# Designing a nanobody against a YncE family protein

Our target is a YncE family protein from Pseudonocardiaceae: MVDVRKNSLTVYDVPRRQRLAEMPAGDGTTHVIAGSRGRLLVADTEGDAITIFGLDPEPRMLDRLSLPGSPYGISYDDARDRLWVTLTATNEVVAIDFSGAAPRVAIRLPTIRQPNTVAVNSATGRIFVASPNEGALQLIDP

Our starting nanobody, numbered sequentially along its chain, is: EVQLVESGGGLVQAGGSLRLSCVASGIDVSKALLAWYRQPPGNERDWVATINIELILYADSVKGRFTVSRDNAKNTLYLQMNSLEPEDTATYYCWDFGNQIWGQGTLVTVSS

A model of the two together, with the target as the first chain:
């Protein structure tokens, strides 16, 4: 699949179960993933935002998208140029579209309680939302 | 006040190794998104590596030769540089994305 994180979710199907469970726990943890075009996409859980950085030639904040709801779990869909983000305070999962001039929330869906982890299969667009503390897993074809 | 202080630079022969340190205060290195950059003399700054709890990324030019790491107990970021080449000559800086601050830099000179 997609190696968003090695033996974690989004990453691959062998072994599949372990990948969905592999998310760092902890409040206030800043989650980071590589996006397209040399960008870093940062979920700022306490700051209620997604921050987008460029790396080269020097670090620049390219944008900061306000996203209330304590954004936490993230997974990037390369095929659709879109970041999936869980909102743990509101029990939602959102997709932010990066294909245009500015990032924008394109999809917003209710999901399971305490959604800590999201994964996307870039081949199909299907997402997986997990809450290890609640023992729950939801599959969504957005 | 947030501060980043680099050290460990110096003169080293090609093929040699050097470890740089970046001591942080006012931020928690274990939670921060940090990077190493370098600026060759007379040239623009180049990205070297980025690290946080979930990922480590390297520029292609250093992949396999440089390793970034941290010691959370000492609140310190490291850059281990192996197989150094004259093209690695630069002032090396650490950078904190969260507060958008630079350290003052440490000079590495690689002689042939």
């Amino acid at each position: 699949m997609v190696d968003v994180r090695k033996n974690s979710l989004t990453v691959y199907d062998v072994p599949r179960r372990q990948r969905l469970a592999e998310m760092p726990a902890g409040d206030g943890t800043t989650h980071v993933i590589a996006g397209s075009r040399g960008r870093l996409l940062v979920a700022d859980t306490e700051g209620d935002a997604i921050t987008i950085f460029g790396l080269d030639p020097e670090p620049r904040m390219l944008d900061r998208l306000s996203l209330p709801g304590s954004p936490y779990g993230i997974s990037y869909d390369d095929a659709r140029d879109r970041l999936w983000v869980t909102l743990t305070a509101t029990n939602e999962v959102v997709a932010i579209d990066f294909s245009g001039a500015a990032p924008r929330v394109a999809i917003r869906l209710p999901t399971i309680r305490q959604p800590n982890t999201v994964a996307v299969n870039s081949a199909t667009g299907r997402i997986f939302v997990a809450s290890p503390n609640e023992g729950a897993l939801q599959l969504i074809d957005p | 006040e947030v501060q980043l202080v680099e050290s460990g630079g110096g003169l080293v022969q090609a093929g040699g190794s050097l470890r740089l340190s970046c001591v942080a205060s006012g931020i928690d290195v274990s939670k921060a998104l940090l990077a190493w950059y370098r600026q060759p003399p007379g040239n623009e700054r180049d990205w070297v590596a980025t690290i946080n709890i979930e990922l480590i990324l390297y520029a292609d030019s250093v992949k396999g030769r440089f390793t970034v790491s941290r010691d959370n107990a000492k609140n310190t970021l490291y850059l281990q540089m192996n197989s150094l080449e004259p093209e690695d000559t630069a002032t090396y800086y650490c950078w904190d994305f969260g507060n958008q601050i630079w350290g003052q830099g440490t000079l590495v000179t690689v002689s042939s």

Every structure here is computed, and every statement about binding comes from assessing those predicted interfaces, with nothing measured.

## 1. T50V

The T50V swap is predicted to help binding. In the binder's CDR2, Thr50 only grazes the target's Leu40 and Leu55, whereas valine settles against both. Trading a hydroxyl for a methyl keeps the size and probably suits these greasy neighbours better. Elsewhere, the binder's Arg45 picks up target Glu58, while its Tyr37 loses packing against target Leu55 and Glu58. This variant becomes our template, the best design so far, on which we build.

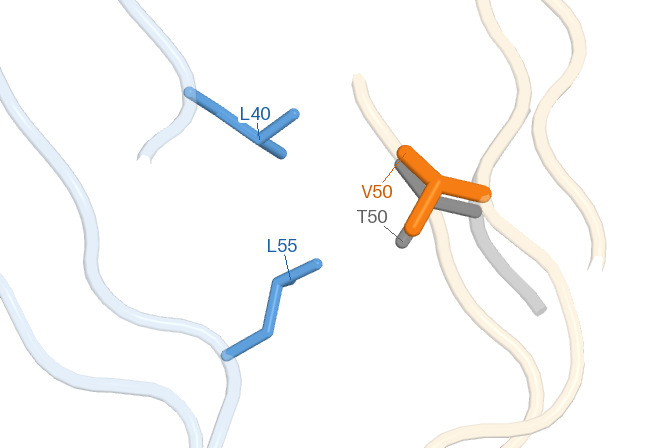
T50V beside target Leu40 and Leu55, with the old side chain in gray, the new one in orange and target residues in blue. Each close-up shows one of several predicted models, with close polar atoms joined by dashes; some don't hold up in repeat predictions, and the text doesn't count them.

## 2. F97L

The F97L variant is one to drop: it is predicted to bind far worse. In the template, Phe97 of CDR3 rests against the target's Leu40, Phe53, Leu55 and Pro59. With leucine, the binder cannot be placed reliably. Leucine is still hydrophobic, so this patch seems to need the size or flat shape of the ring as well.

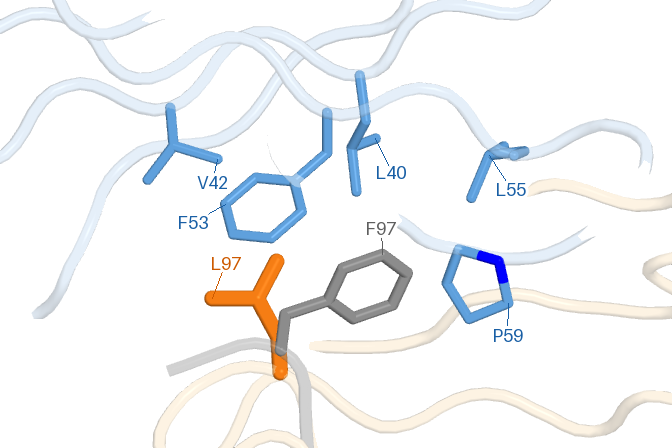
F97L with target Leu40, Val42, Phe53, Leu55 and Pro59.

## 3. K31H+F97D

With K31H+F97D in place, we expect the binder to hold the target far less well. No dependable pose emerges. Lys31, in CDR1, has no lasting target contact in the template, so suspicion falls on Asp97, which brings a charge to the hydrophobic patch. But the swaps come together, and we cannot clear His31.

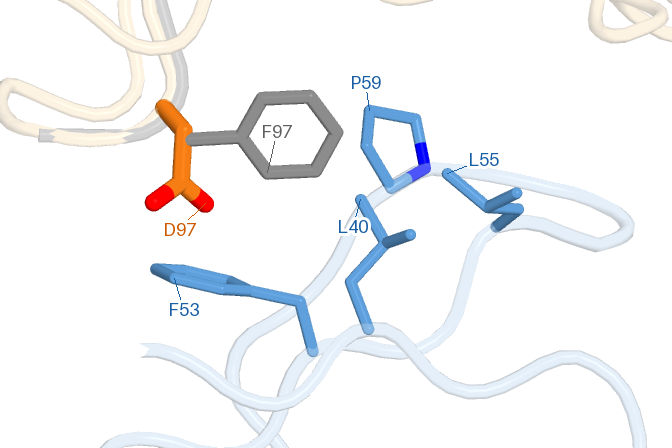
F97D, laid onto the template's pose, with target Leu40, Phe53, Leu55 and Pro59.

## 4. E54A

Under E54A, the modelled interface becomes neither stronger nor weaker. Glu54, in CDR2, lies against the target's His31 and hydrogen-bonds to it. Alanine gives that up, while a hydrogen bond appears between binder Trp47 and target Asp56. Either the glutamate contributes little, or the new bond makes up for it. We keep the template, with Glu54.

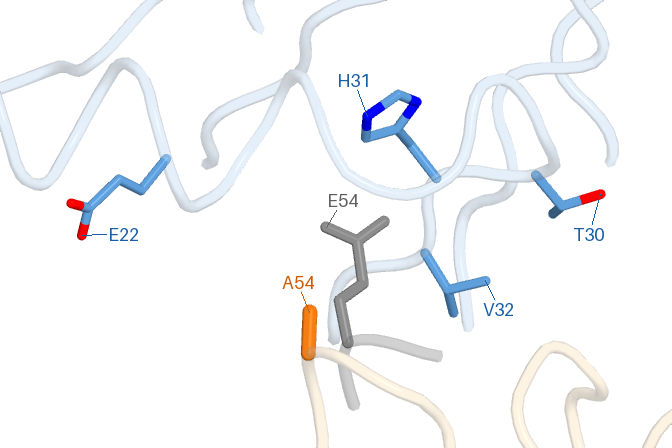
E54A with target Glu22, Thr30, His31 and Val32.

## 5. L33F

The L33F swap hurts predicted binding. Leu33, in CDR1, touches the target's Val32, and phenylalanine also reaches Thr30, Leu40, Val42 and Phe53. Notice, though, that the binder's Phe97 loses its contact with target Leu40. The new ring may be competing for space that Phe97 already uses well, so touching more of the target need not be a gain. Leu33 stays.

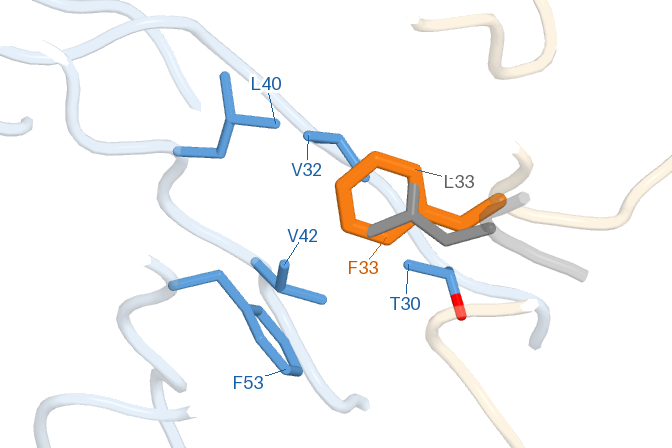
L33F among target Thr30, Val32, Leu40, Val42 and Phe53.

## 6. Q100K

The Q100K variant is a keeper, computed to bind better. Neither glutamine nor lysine at this CDR3 position makes a persistent contact with the target, although binder Tyr37 regains its packing against target Glu58. A positive charge might suit the acidic loop carrying the target's Asp56 and Glu58, but the contacts do not really explain the gain. Lys100 joins the template.

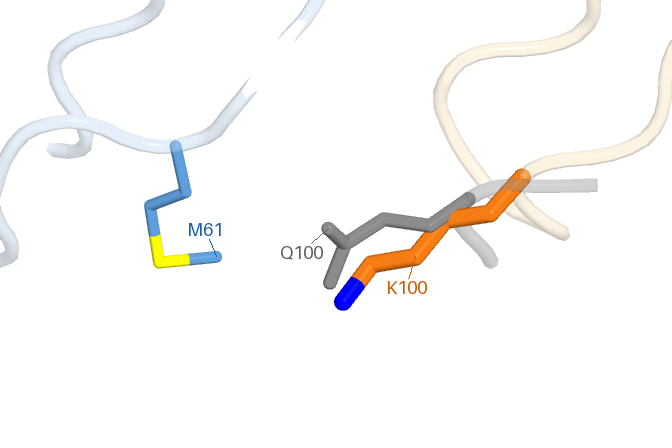
Q100K with target Met61.

## 7. F97Y

With F97Y in place, the prediction is for much poorer binding. We have added only a hydroxyl to the binder's Phe97, yet the complex has no trustworthy arrangement. The patch formed by target Leu40, Phe53, Leu55 and Pro59 probably offers that polar tip neither room nor a partner. As with leucine and aspartate, we return to phenylalanine.

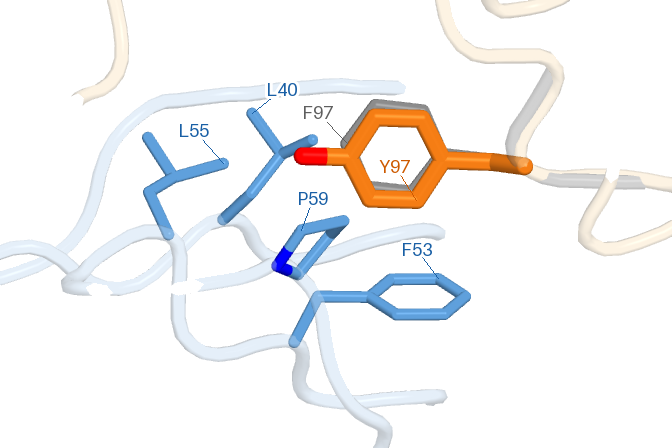
F97Y, laid onto the template's pose, with target Leu40, Phe53, Leu55 and Pro59.

## 8. E54L+W95V

Under E54L+W95V, the interface is expected to become far weaker. In the template, binder Glu54 lies against target Thr30 and His31 and hydrogen-bonds to the latter, while Trp95 of CDR3 leans on target Pro59. The variant finds no convincing pose. Since losing Glu54 to alanine is tolerated, the missing tryptophan is the likelier cause, though this pair cannot prove it. We keep neither swap.

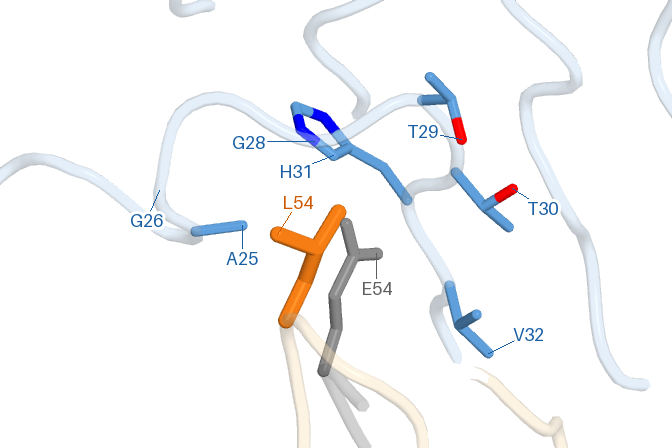
E54L with nearby target residues, including Thr29, Thr30, His31 and Val32.

## 9. L57S

The L57S swap is computed to hurt binding. Leu57, in CDR2, only brushes the target's Ala34 and Leu40. Serine loses even that, and binder Val50 comes away from target Leu55. So a light hydrophobic contact can apparently matter, perhaps by supporting the packing next door. The template keeps Leu57.

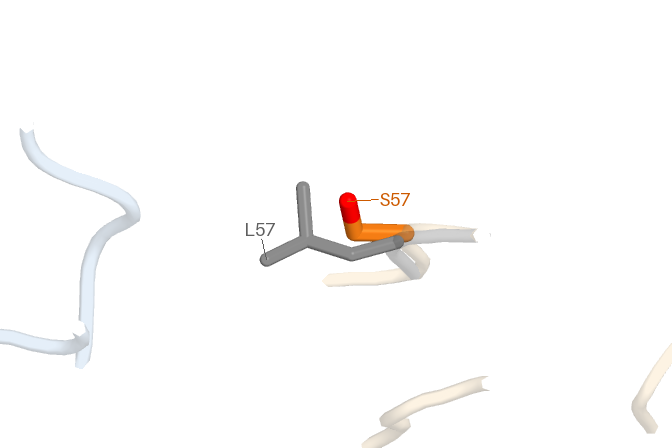
L57S, with the old binder laid onto the new pose and no target residue close enough to draw.

## 10. V50I

The V50I variant is one to set aside, with weaker predicted binding. In this template, binder Val50 sits against target Leu55. Isoleucine reaches target Leu40 too, but binder Tyr37 loses target Glu58. The extra carbon may nudge the surfaces out of their best fit. Taken with the threonine we started from, this suggests that position 50 prefers something nonpolar but compact.

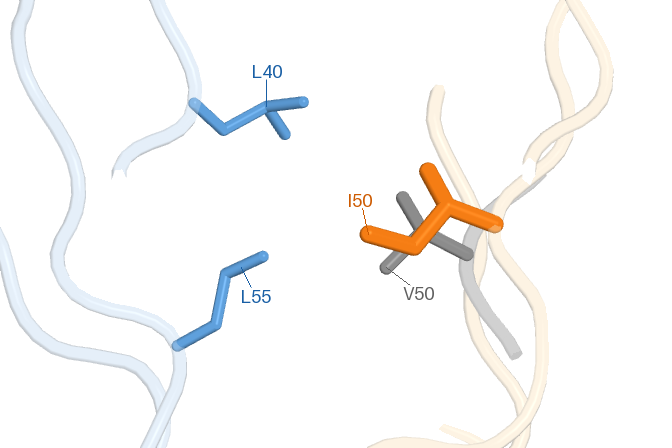
V50I beside target Leu40 and Leu55.

## 11. D28T+I53K+E54D

With D28T+I53K+E54D in place, we expect the binder to hold the target better. Position 28, in CDR1, has no stable contact before or after. In CDR2, Ile53 has none either, but Lys53 skims the target's Thr29, Thr30 and His31. The shorter Asp54 gives up glutamate's hydrogen bonds to target His31 and just grazes Thr30, His31 and Val32.

These faint contacts do not explain the improvement. The binder also becomes more positive, which may matter, but we cannot credit any single swap. All three enter the template.

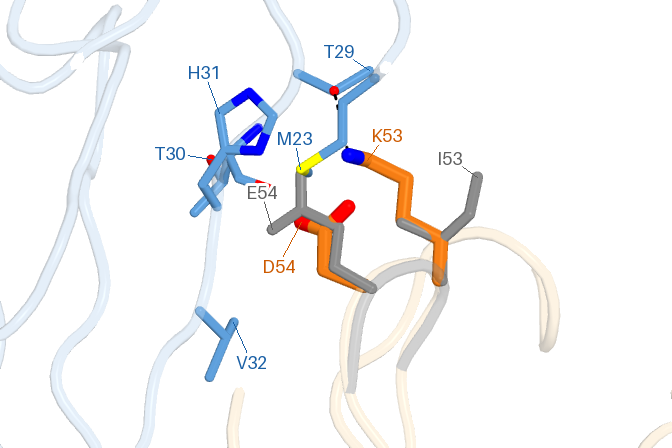
E54D and I53K, with the old binder laid onto the new pose, near target Met23, Thr29, Thr30, His31 and Val32.

## 12. W95I

Under W95I, the predicted interface becomes much weaker. Binder Trp95 offers target Pro59 a broad aromatic face, a common partner for a proline ring. With isoleucine, the binder has no reliable placement. Here the swap stands alone, so position 95 is responsible, which strengthens our suspicion about the earlier valine. A branched aliphatic side chain apparently cannot stand in for the ring, and Trp95 stays.

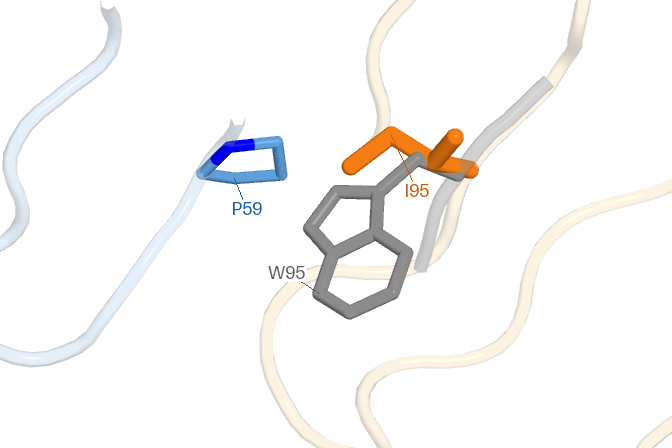
W95I beside target Pro59.

## 13. D54S+L55S

The D54S+L55S change is predicted to help binding greatly. Ser54, like the aspartate before it, makes only glancing contact, now with target Thr29 and His31. The binder's own Leu55 rests on target Val32 in the template. Ser55 instead tucks against target Thr30 and His31 and hydrogen-bonds to the backbone of His31 and Val32.

The pose moves as well. Binder Asn52 gains packing and a backbone hydrogen bond with target His31, binder Leu33 trades target Val32 for Val42, and binder Tyr37 lets go of target Glu58. Small polar side chains plausibly let CDR2 come close enough to bond with the target's main chain. The credit belongs to the pair, and both go into the template.

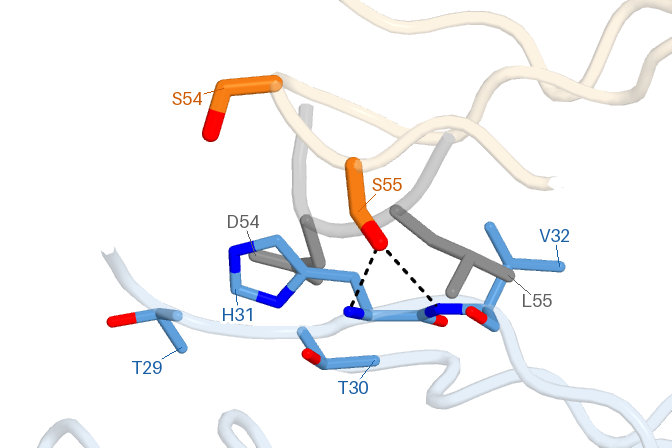
L55S and D54S, with the old binder laid onto the new pose, beside target Thr29, Thr30, His31 and Val32.

## 14. N52I

The N52I variant is one to discard, modelled as binding far worse. Asn52, in CDR2, hydrogen-bonds to the backbone of target His31 and Ala43 while lying against His31 and Val32. Isoleucine keeps the packing, but its side chain cannot make those bonds. Binder Ser55 also loses its bond to target Val32, and binder Lys53 loses its contact with target Tyr72. The asparagine seems to organize this whole polar region.

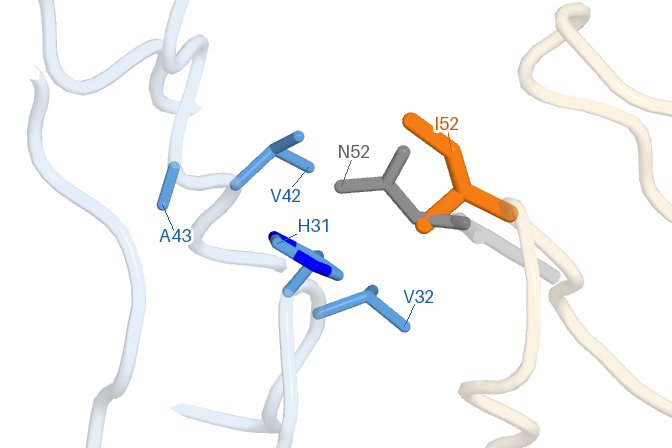
N52I with target His31, Val32, Val42 and Ala43.

## 15. S55Q

With S55Q in place, the binder is expected to bind less well. Glutamine still hydrogen-bonds to the backbone of target Val32 and rests against that residue, but it loses serine's contacts with Thr30 and His31. The binder repositions: its Leu57 gains target Val32, its Leu33 leaves target Val42 and Phe53, and its Asn52 loses the bond to target His31. Being polar is probably not enough here without also being short. Ser55 stays.

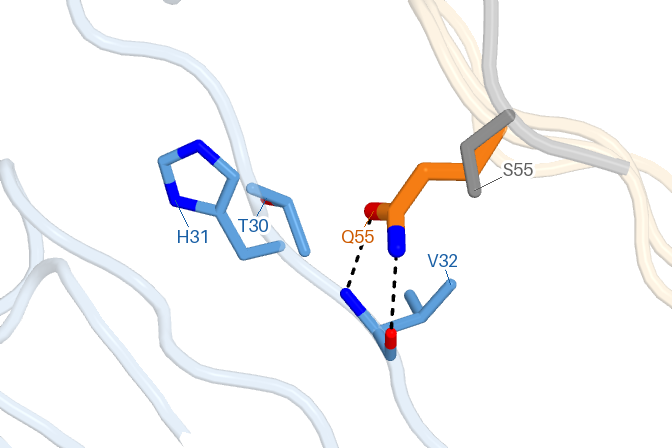
S55Q, with the old binder laid onto the new pose, beside target Thr30, His31 and Val32.

## The final design

Our best design is variant 13, which carries D28T+T50V+I53K+E54S+L55S+Q100K relative to the start. It is predicted to bind far better than the starting nanobody, and its interface is modelled with confidence.

Its sequence is: EVQLVESGGGLVQAGGSLRLSCVASGITVSKALLAWYRQPPGNERDWVAVINKSSILYADSVKGRFTVSRDNAKNTLYLQMNSLEPEDTATYYCWDFGNKIWGQGTLVTVSS

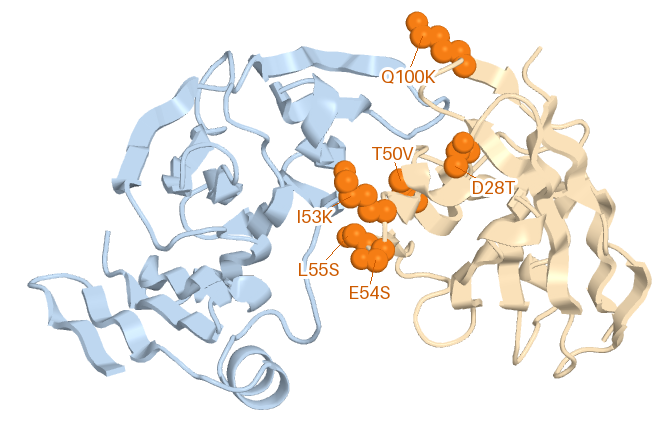
The whole final complex, with the target in pale blue, the binder in pale orange and the side chains that differ from the start as orange spheres.

## What this target wants

First, the predictions favor closely fitted hydrophobic side chains over the target's Leu40, Phe53, Leu55 and Pro59. On the binder, that means phenylalanine at 97, tryptophan at 95 and a compact valine at 50, with leucines at 33 and 57 alongside. Framework residues Tyr37, Trp47 and Trp102 also meet this surface, though no variant tests them.

Second, they favor short polar side chains that reach the target's backbone at His31, Val32 and Ala43, the job of binder Asn52 and Ser55. Next to these, binder Lys53 ends up against target His31 and Tyr72 and hydrogen-bonds to Thr45, although its own contribution is never isolated. Binder position 54 can be small, and lysine is preferred to glutamine at 100 without any steady contact.

Finally, the predictions argue against replacing the binder's rings at 95 and 97, even with tyrosine at 97. They also disfavor adding bulk at 33, 50 or 55, trimming Leu57 to serine, and giving up the hydrogen bonds of Asn52 for packing alone.